# Reviewing a minibinder against a GFA family protein

The surface this binder covers, on a GFA family protein from Pseudomonadota, is a patch of largely nonpolar strand residues bordered by loops and a short helix at the target's C-terminus. The binder has 76 residues and lays its second helix across the patch.

Target sequence: MRYMGGCHCGNIEIEIDGELTAALSCNCSICSKKGALLWAVPHDRLKVRAVEEPARYLFNNHVIVHRFCAKCGMHPYGEDAAEQPGRSAYVNIRCLEEVDLASVPRVEFDGRSIL

Starting binder sequence: QSKEELLKELYEEHSEKYEELKREGLITKEDEREFSRARLSFFVNAHFVPDLEEQEELLERMREIVRKAEEIKANQ

In silico complex, binder last:
Amino acid sequence: MRYMGGCHCGNIEIEIDGELTAALSCNCSICSKKGALLWAVPHDRLKVRAVEEPARYLFNNHVIVHRFCAKCGMHPYGEDAAEQPGRSAYVNIRCLEEVDLASVPRVEFDGRSIL
Amino acid sequence: QSKEELLKELYEEHSEKYEELKREGLITKEDEREFSRARLSFFVNAHFVPDLEEQEELLERMREIVRKAEEIKANQ
Repeated sequence: MRYMGGCHCGNIEIEIDGELTAALSCNCSICSKKGALLWAVPHDRLKVRAVEEPARYLFNNHVIVHRFCAKCGMHPYGEDAAEQPGRSAYVNIRCLEEVDLASVPRVEFDGRSIL
Repeated sequence: QSKEELLKELYEEHSEKYEELKREGLITKEDEREFSRARLSFFVNAHFVPDLEEQEELLERMREIVRKAEEIKANQ
């Protein structure tokens, strides 16, 4: 199934092809502040279009690059920092159109300990 | 016991040993980063993009980090 979404101001648009069966609820310091619900997909299933390049934020062990709109502050996605086989993108499903968030099962991820 | 359950148990075992060794100061910063990457990748694989061969490979990376730290501890 194909999903569309992006930031609030229209700068960042994202398109994902896949099945949304669950989302990660991460307790790490950045996710607890932004309230993200993360759908992990193979990186090649995510297409990003932006007028201005999405901003980058990394912290701690630099495992994930958090990508966000510097204009409106929304965080549509993140991605594995390492260019490796099996690289993932982490889509914030709150930024997707036509998703019933209450219907998506949540999997607890202890990012505070792991990342 | 399924292979998936066995691999999940190994993930938990390696993670527990790692945390103990980290508390003892036996994990390098580079290995901490690698372990974090492997744990995230395993979790993602297990819940979103299942591939048992990839899970085994990730567990081996985790195990090697644990064994390296255990060897350092044994030589103290």

All structures here are computed, and every effect on binding is a judgement drawn from a predicted interface, not a measurement. Each step applies two substitutions to the current lead, initially the starting binder.

## Step 1: S36Y and F48Y

Both positions lie in the binder's second helix. S36 hydrogen-bonds to target N61 and the backbone of I114, while F48 rests against target A22, A23, L24, W39 and A40.

The modelled interface deteriorates sharply, and the binder has no reliable placement. Tyrosine may be too large for the serine's site, or the added hydroxyl at 48 may suit its nonpolar surroundings poorly.

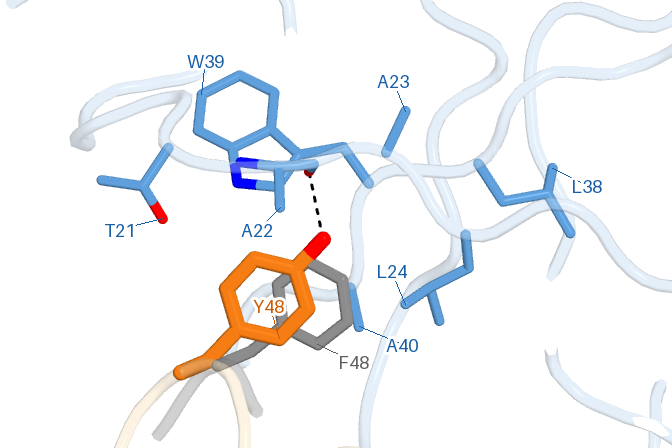
F48Y beside target A22, L24, W39 and A40, with the old side chain gray, the new one orange and target residues blue. These views use one predicted model apiece and draw its polar contacts as dashes; only those that persist from model to model count as bonds in the text.

## Step 2: S36D and F48Y

F48Y recurs on the same nonpolar patch, while aspartate replaces the serine that bonds to target N61 and I114.

Binding is again predicted to weaken greatly, with no dependable pose. Aspartate is small, but it is charged and cannot donate a hydrogen bond as serine does. The shared F48Y could also account for both results.

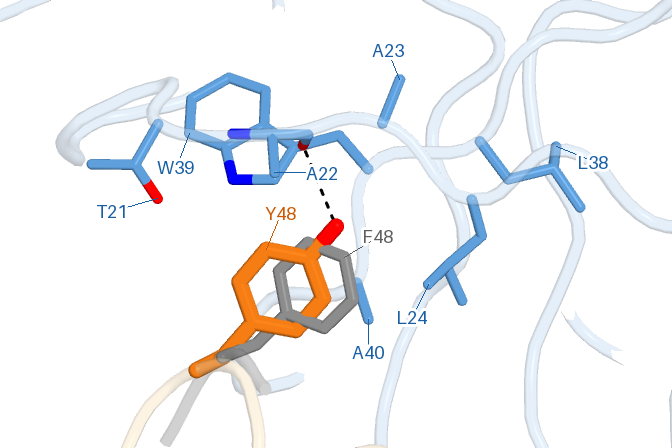
F48Y among target A22, A23, L24, W39 and A40.

## Step 3: S36F and R39M

Phenylalanine removes the hydrogen-bonding hydroxyl of S36. Methionine replaces R39, a turn along the helix, which lies against target I114.

The modelled interface deteriorates, and the pose is again uncertain. F48 is intact this time, which adds to the suspicion that position 36 needs serine, although R39M may contribute.

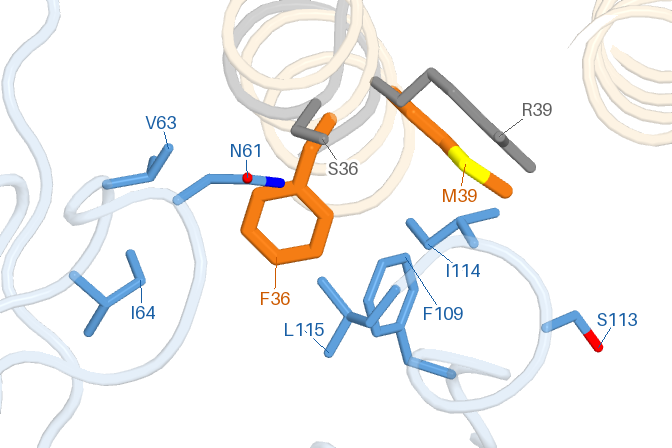
S36F and R39M near target N61, S113, I114 and L115.

## Step 4: R37Y and V49S

R37, in the second helix, touches target A82. V49, in the loop that follows, sits against target P42.

The pair is predicted to strengthen binding, and this design becomes the current lead. Y37 contacts target V63, D80 and Q84, while S49 only grazes P42. Binder R61 gains a hydrogen bond to Q84, and binder V44 loses contact with target Y90. The ring's broader coverage is a plausible cause, but V49S cannot be excluded.

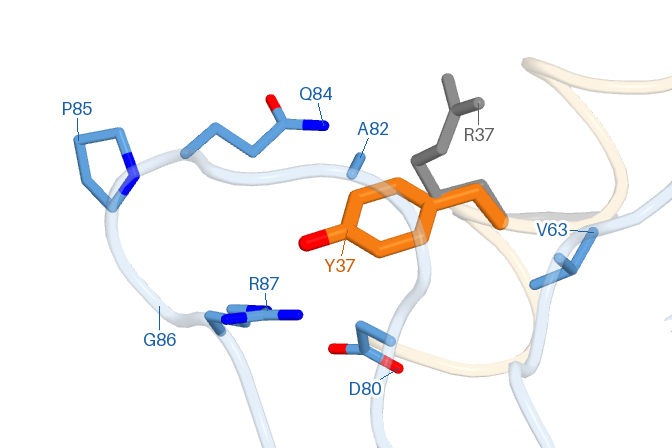
R37Y beside target V63, D80, A82 and Q84.

## Step 5: E19A and H47K

E19, in the first helix, just brushes target S113. H47, late in the second, leans on target V107.

The modelled interface deteriorates. A19 has no lasting contact, and K47 still reaches V107. Binder Y37 adds target A82 and binder R39 bonds to the backbone of S113 and I114, but binder L40 loses target Y90 and F43 loses V107. A charge beside the valine may unsettle nonpolar packing that the new bonds cannot replace.

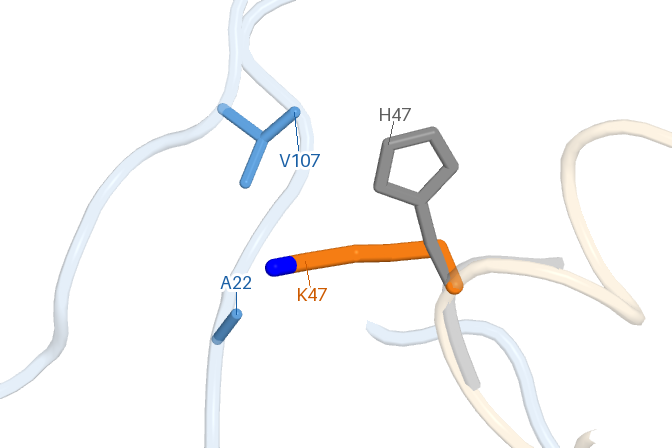
H47K near target A22 and V107.

## Step 6: L40F and R61K

Binder L40 sits mid-interface among target I64, Y90, F109 and L115. Binder R61, in the third helix, hydrogen-bonds to target Q84.

Predicted binding weakens considerably. F40 keeps the leucine's partners and adds target L24, but binder V44 parts from target A40, and K61 has no stable partner. The larger ring may wedge the helix away, and the lost hydrogen bond may add to the cost.

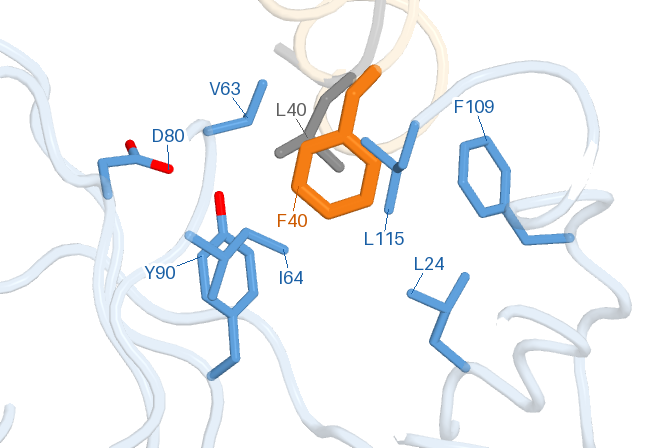
L40F among target L24, I64, Y90, F109 and L115.

## Step 7: E32D and F48W

E32, early in the second helix, both hydrogen-bonds to and lies against target N61. F48 covers target A22, L24, W39 and A40.

The modelled interface deteriorates markedly. The shorter D32 keeps the bond but not the packing. W48 adds target A23 and a bond to the backbone of A22, while binder R61 loses its bond to Q84. Tryptophan may be too bulky despite its extra contacts, or position 32 may need glutamate's reach.

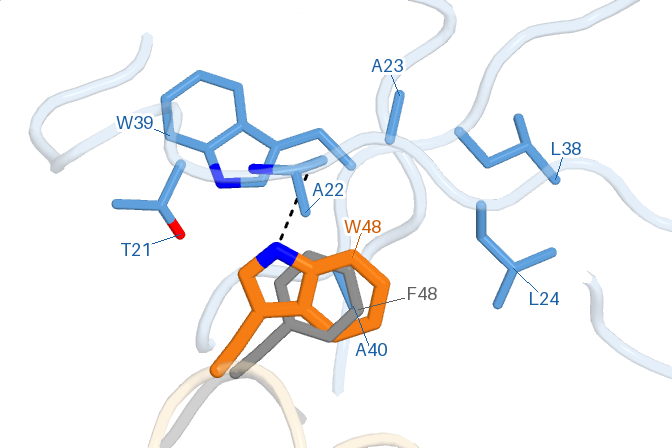
F48W against target A22, A23, L24, W39 and A40.

## Step 8: H47I and E54R

H47 contacts target V107. E54, in the third helix, makes only glancing contact with target G86.

The modelled interface improves, making this the current lead, with R37Y and V49S retained. I47 still meets V107, and R54 lightly touches target P85 and G86. The contacts change too little to explain the gain. Isoleucine probably suits a valine neighbour better than polar histidine or lysine does, but the charge reversal at 54 could matter too.

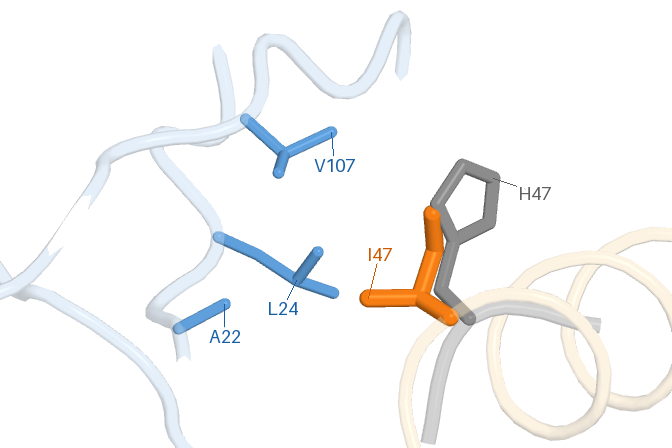
H47I near target A22, L24 and V107.

## Step 9: E19R and E32Y

Two binder glutamates change: E19, at the fringe near target S113, and E32, which rests on target N61.

This combination is predicted to weaken binding substantially. R19 makes no consistent contact. Y32 stays on N61 and adds hydrogen bonds to target N60 and the backbone of L115, so the contacts do not explain the decline. Losing both negative charges may be unfavorable.

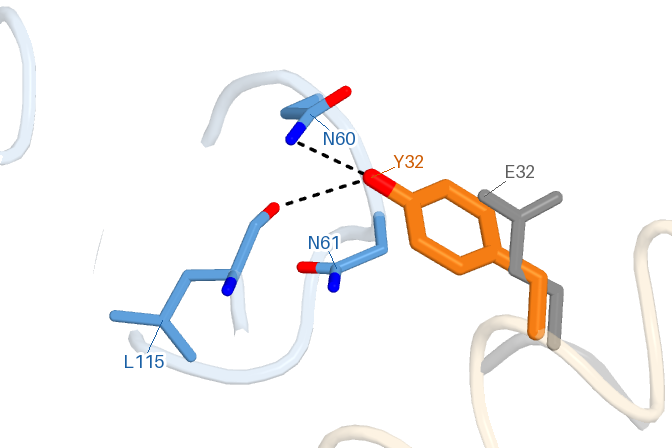
E32Y beside target N60, N61 and L115.

## Step 10: K8Q and K17R

Both lysines belong to the binder's first helix, and neither holds a contact with the target.

The modelled interface is essentially unchanged, and the current lead stays. Q8 and R17 also remain clear of the target, which probably explains why these polar exchanges are tolerated.

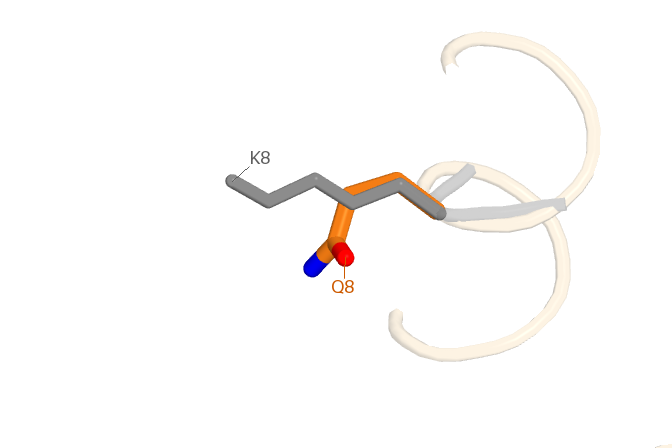
K8Q, with no target residue close enough to be drawn.

## Step 11: R39K and R54P

Binder R39 lies along target I114, and R54 skims target P85 and G86.

A large loss of binding strength is predicted. K39 retains I114, while P54 has no regular contact. Binder Y37 gains a hydrogen bond to target Q84, but L40 loses target Y90. Proline lacks the backbone hydrogen that helices rely on and may distort the third helix, though R39K could share the cost.

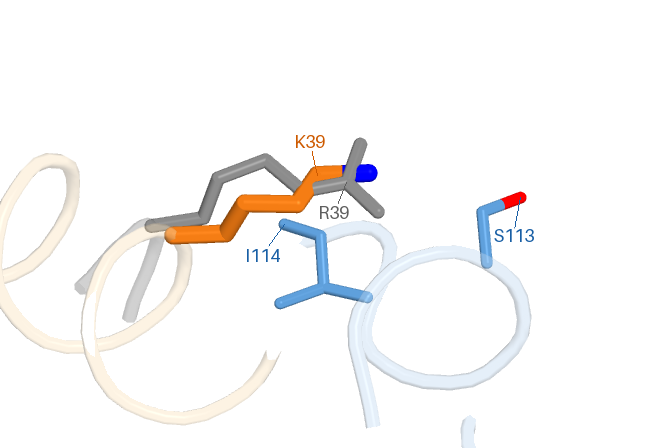
R39K beside target S113 and I114.

## Step 12: L6R and F35M

L6 is in the binder's first helix and F35 in its second. Neither engages the target consistently.

Predicted binding holds about level, so the current lead is kept. R6 and M35 form no persistent contacts either. Although 35 neighbours interface positions, its side chain presumably points elsewhere.

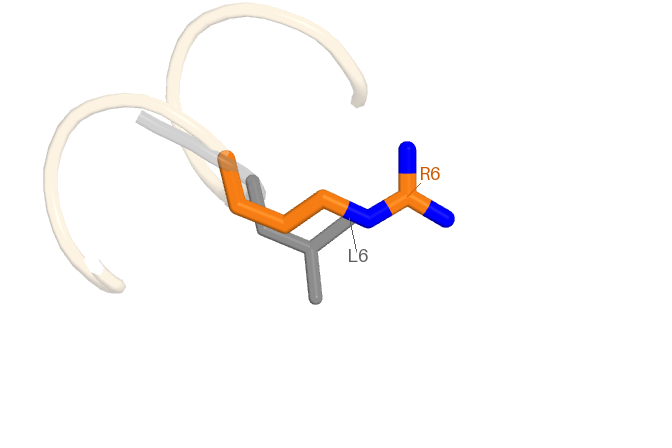
L6R, with no target residue near enough to show.

## Step 13: E20R and I27V

E20, in the first helix, and I27, in the loop after it, have no sustained contact with the target.

The modelled interface neither improves nor deteriorates appreciably, and these substitutions are not carried forward. R20 and V27 also stay off the target, seemingly too remote for a reversed charge or a lost methyl group to matter.

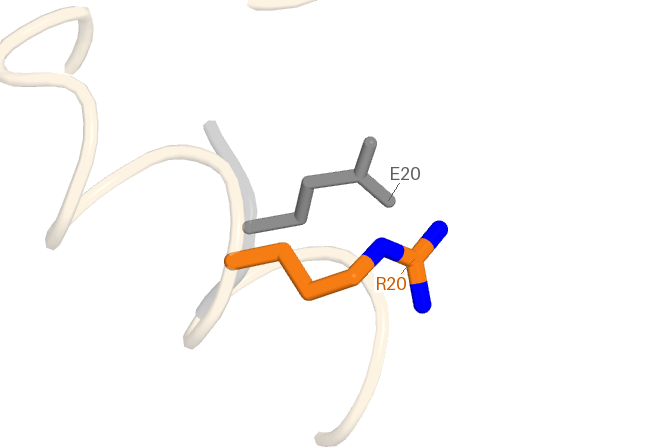
E20R, with no target residue within drawing range.

## Step 14: Y37L and R54A

Binder Y37 spans target V63, D80 and Q84, while R54 sits at the edge of target P85 and G86.

The modelled interface deteriorates. L37 keeps only V63, and A54 no longer reaches the target. Leucine's smaller footprint supports the idea that the ring is useful, but the arginine is lost at the same time.

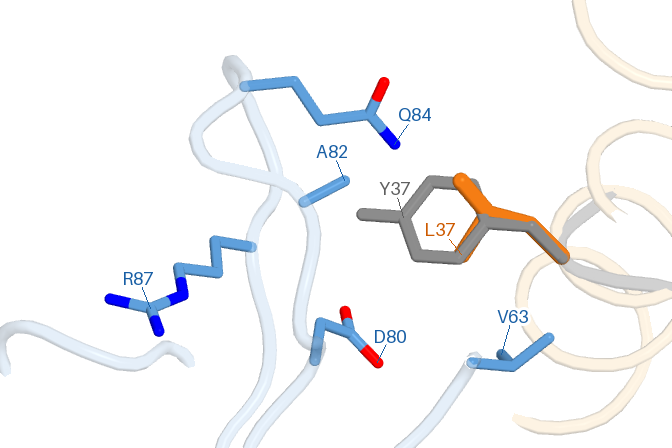
Y37L near target V63, D80 and Q84.

## Step 15: L40Y and F48G

Binder L40 nestles among target I64, Y90, F109 and L115, and F48 covers target A22, L24, W39 and A40.

Binding is predicted to weaken severely, and no trustworthy pose emerges. Tyrosine brings bulk and a hydroxyl into a nonpolar site, while glycine removes a whole ring and favors helices poorly. Either could be enough.

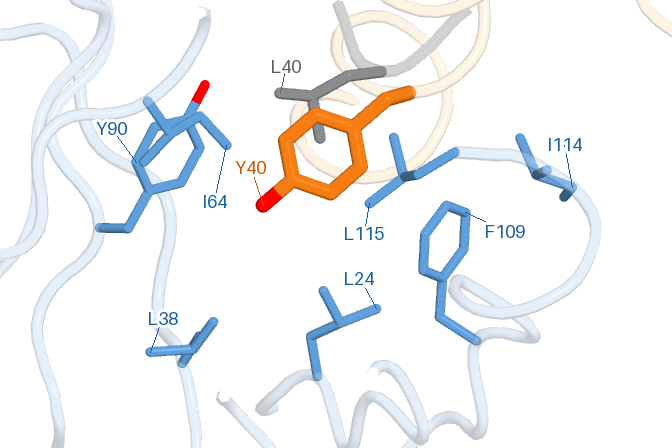
L40Y among target I64, Y90, F109 and L115.

## Step 16: L40I and R54K

Both substitutions are conservative, one at the leucine facing target I64, Y90, F109 and L115, the other at the arginine grazing target P85 and G86.

The modelled interface deteriorates. I40 keeps the same partners, K54 loses touch with the target, and binder Y37 gains a bond to target Q84. Isoleucine's branch near the backbone may fit less well, or position 54 may need arginine specifically.

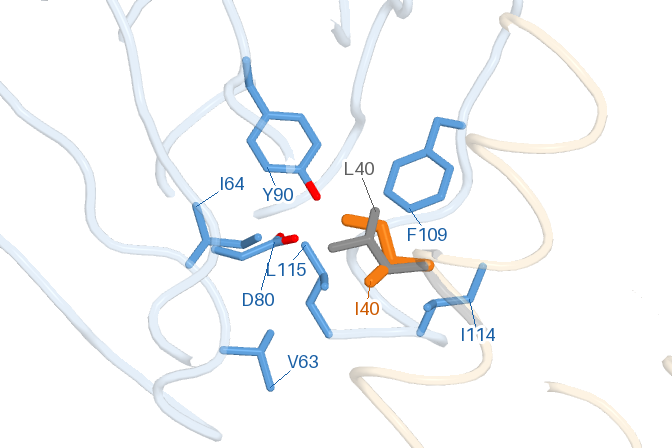
L40I among target I64, Y90, F109 and L115.

## The resulting design

The best design overall comes from step 8 and carries R37Y, H47I, V49S and E54R. Its interface is confidently modelled, and it is predicted to bind far more strongly than the starting binder.

Final binder sequence: QSKEELLKELYEEHSEKYEELKREGLITKEDEREFSYARLSFFVNAIFSPDLERQEELLERMREIVRKAEEIKANQ

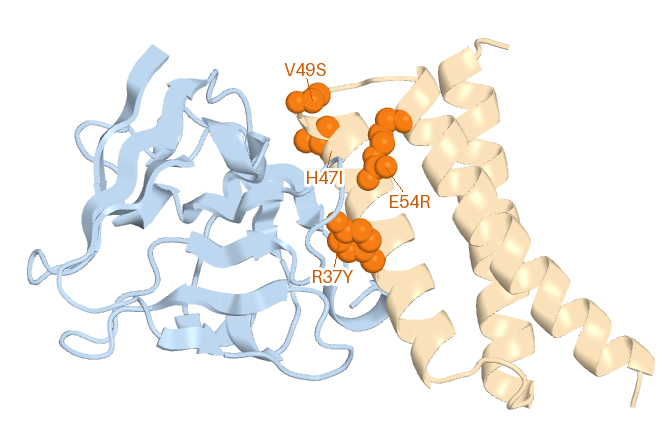
The final complex, with the target pale blue, the binder pale orange and side chains that differ from the start as orange spheres.

## What this target wants

The predictions favor a helix with a closely fitted nonpolar face. Binder L40 fills the site formed by target I64, Y90, F109 and L115, and F48 covers target A22, L24, W39 and A40. Between them, binder F43 meets target L24, V107 and F109, V44 meets target A40, and nonpolar I47 meets V107. Positions 43 and 44 are never varied.

Around this core, the favored binder has a small hydroxyl at 36 for the backbone of target I114, tyrosine at 37 across target V63, D80 and Q84, and arginine at 39 along I114. Its long E32 and R33 side chains lie against target N61. Arginine also looks preferable at binder position 54, despite its faint contacts.

Because substitutions always come in pairs, these preferences are inferences. The predictions argue against replacing binder E32, S36, L40 or F48, and against lysine at 47 or proline at 54. Extra contacts alone are a poor guide, and the changes tried away from the interface offer no predicted gain.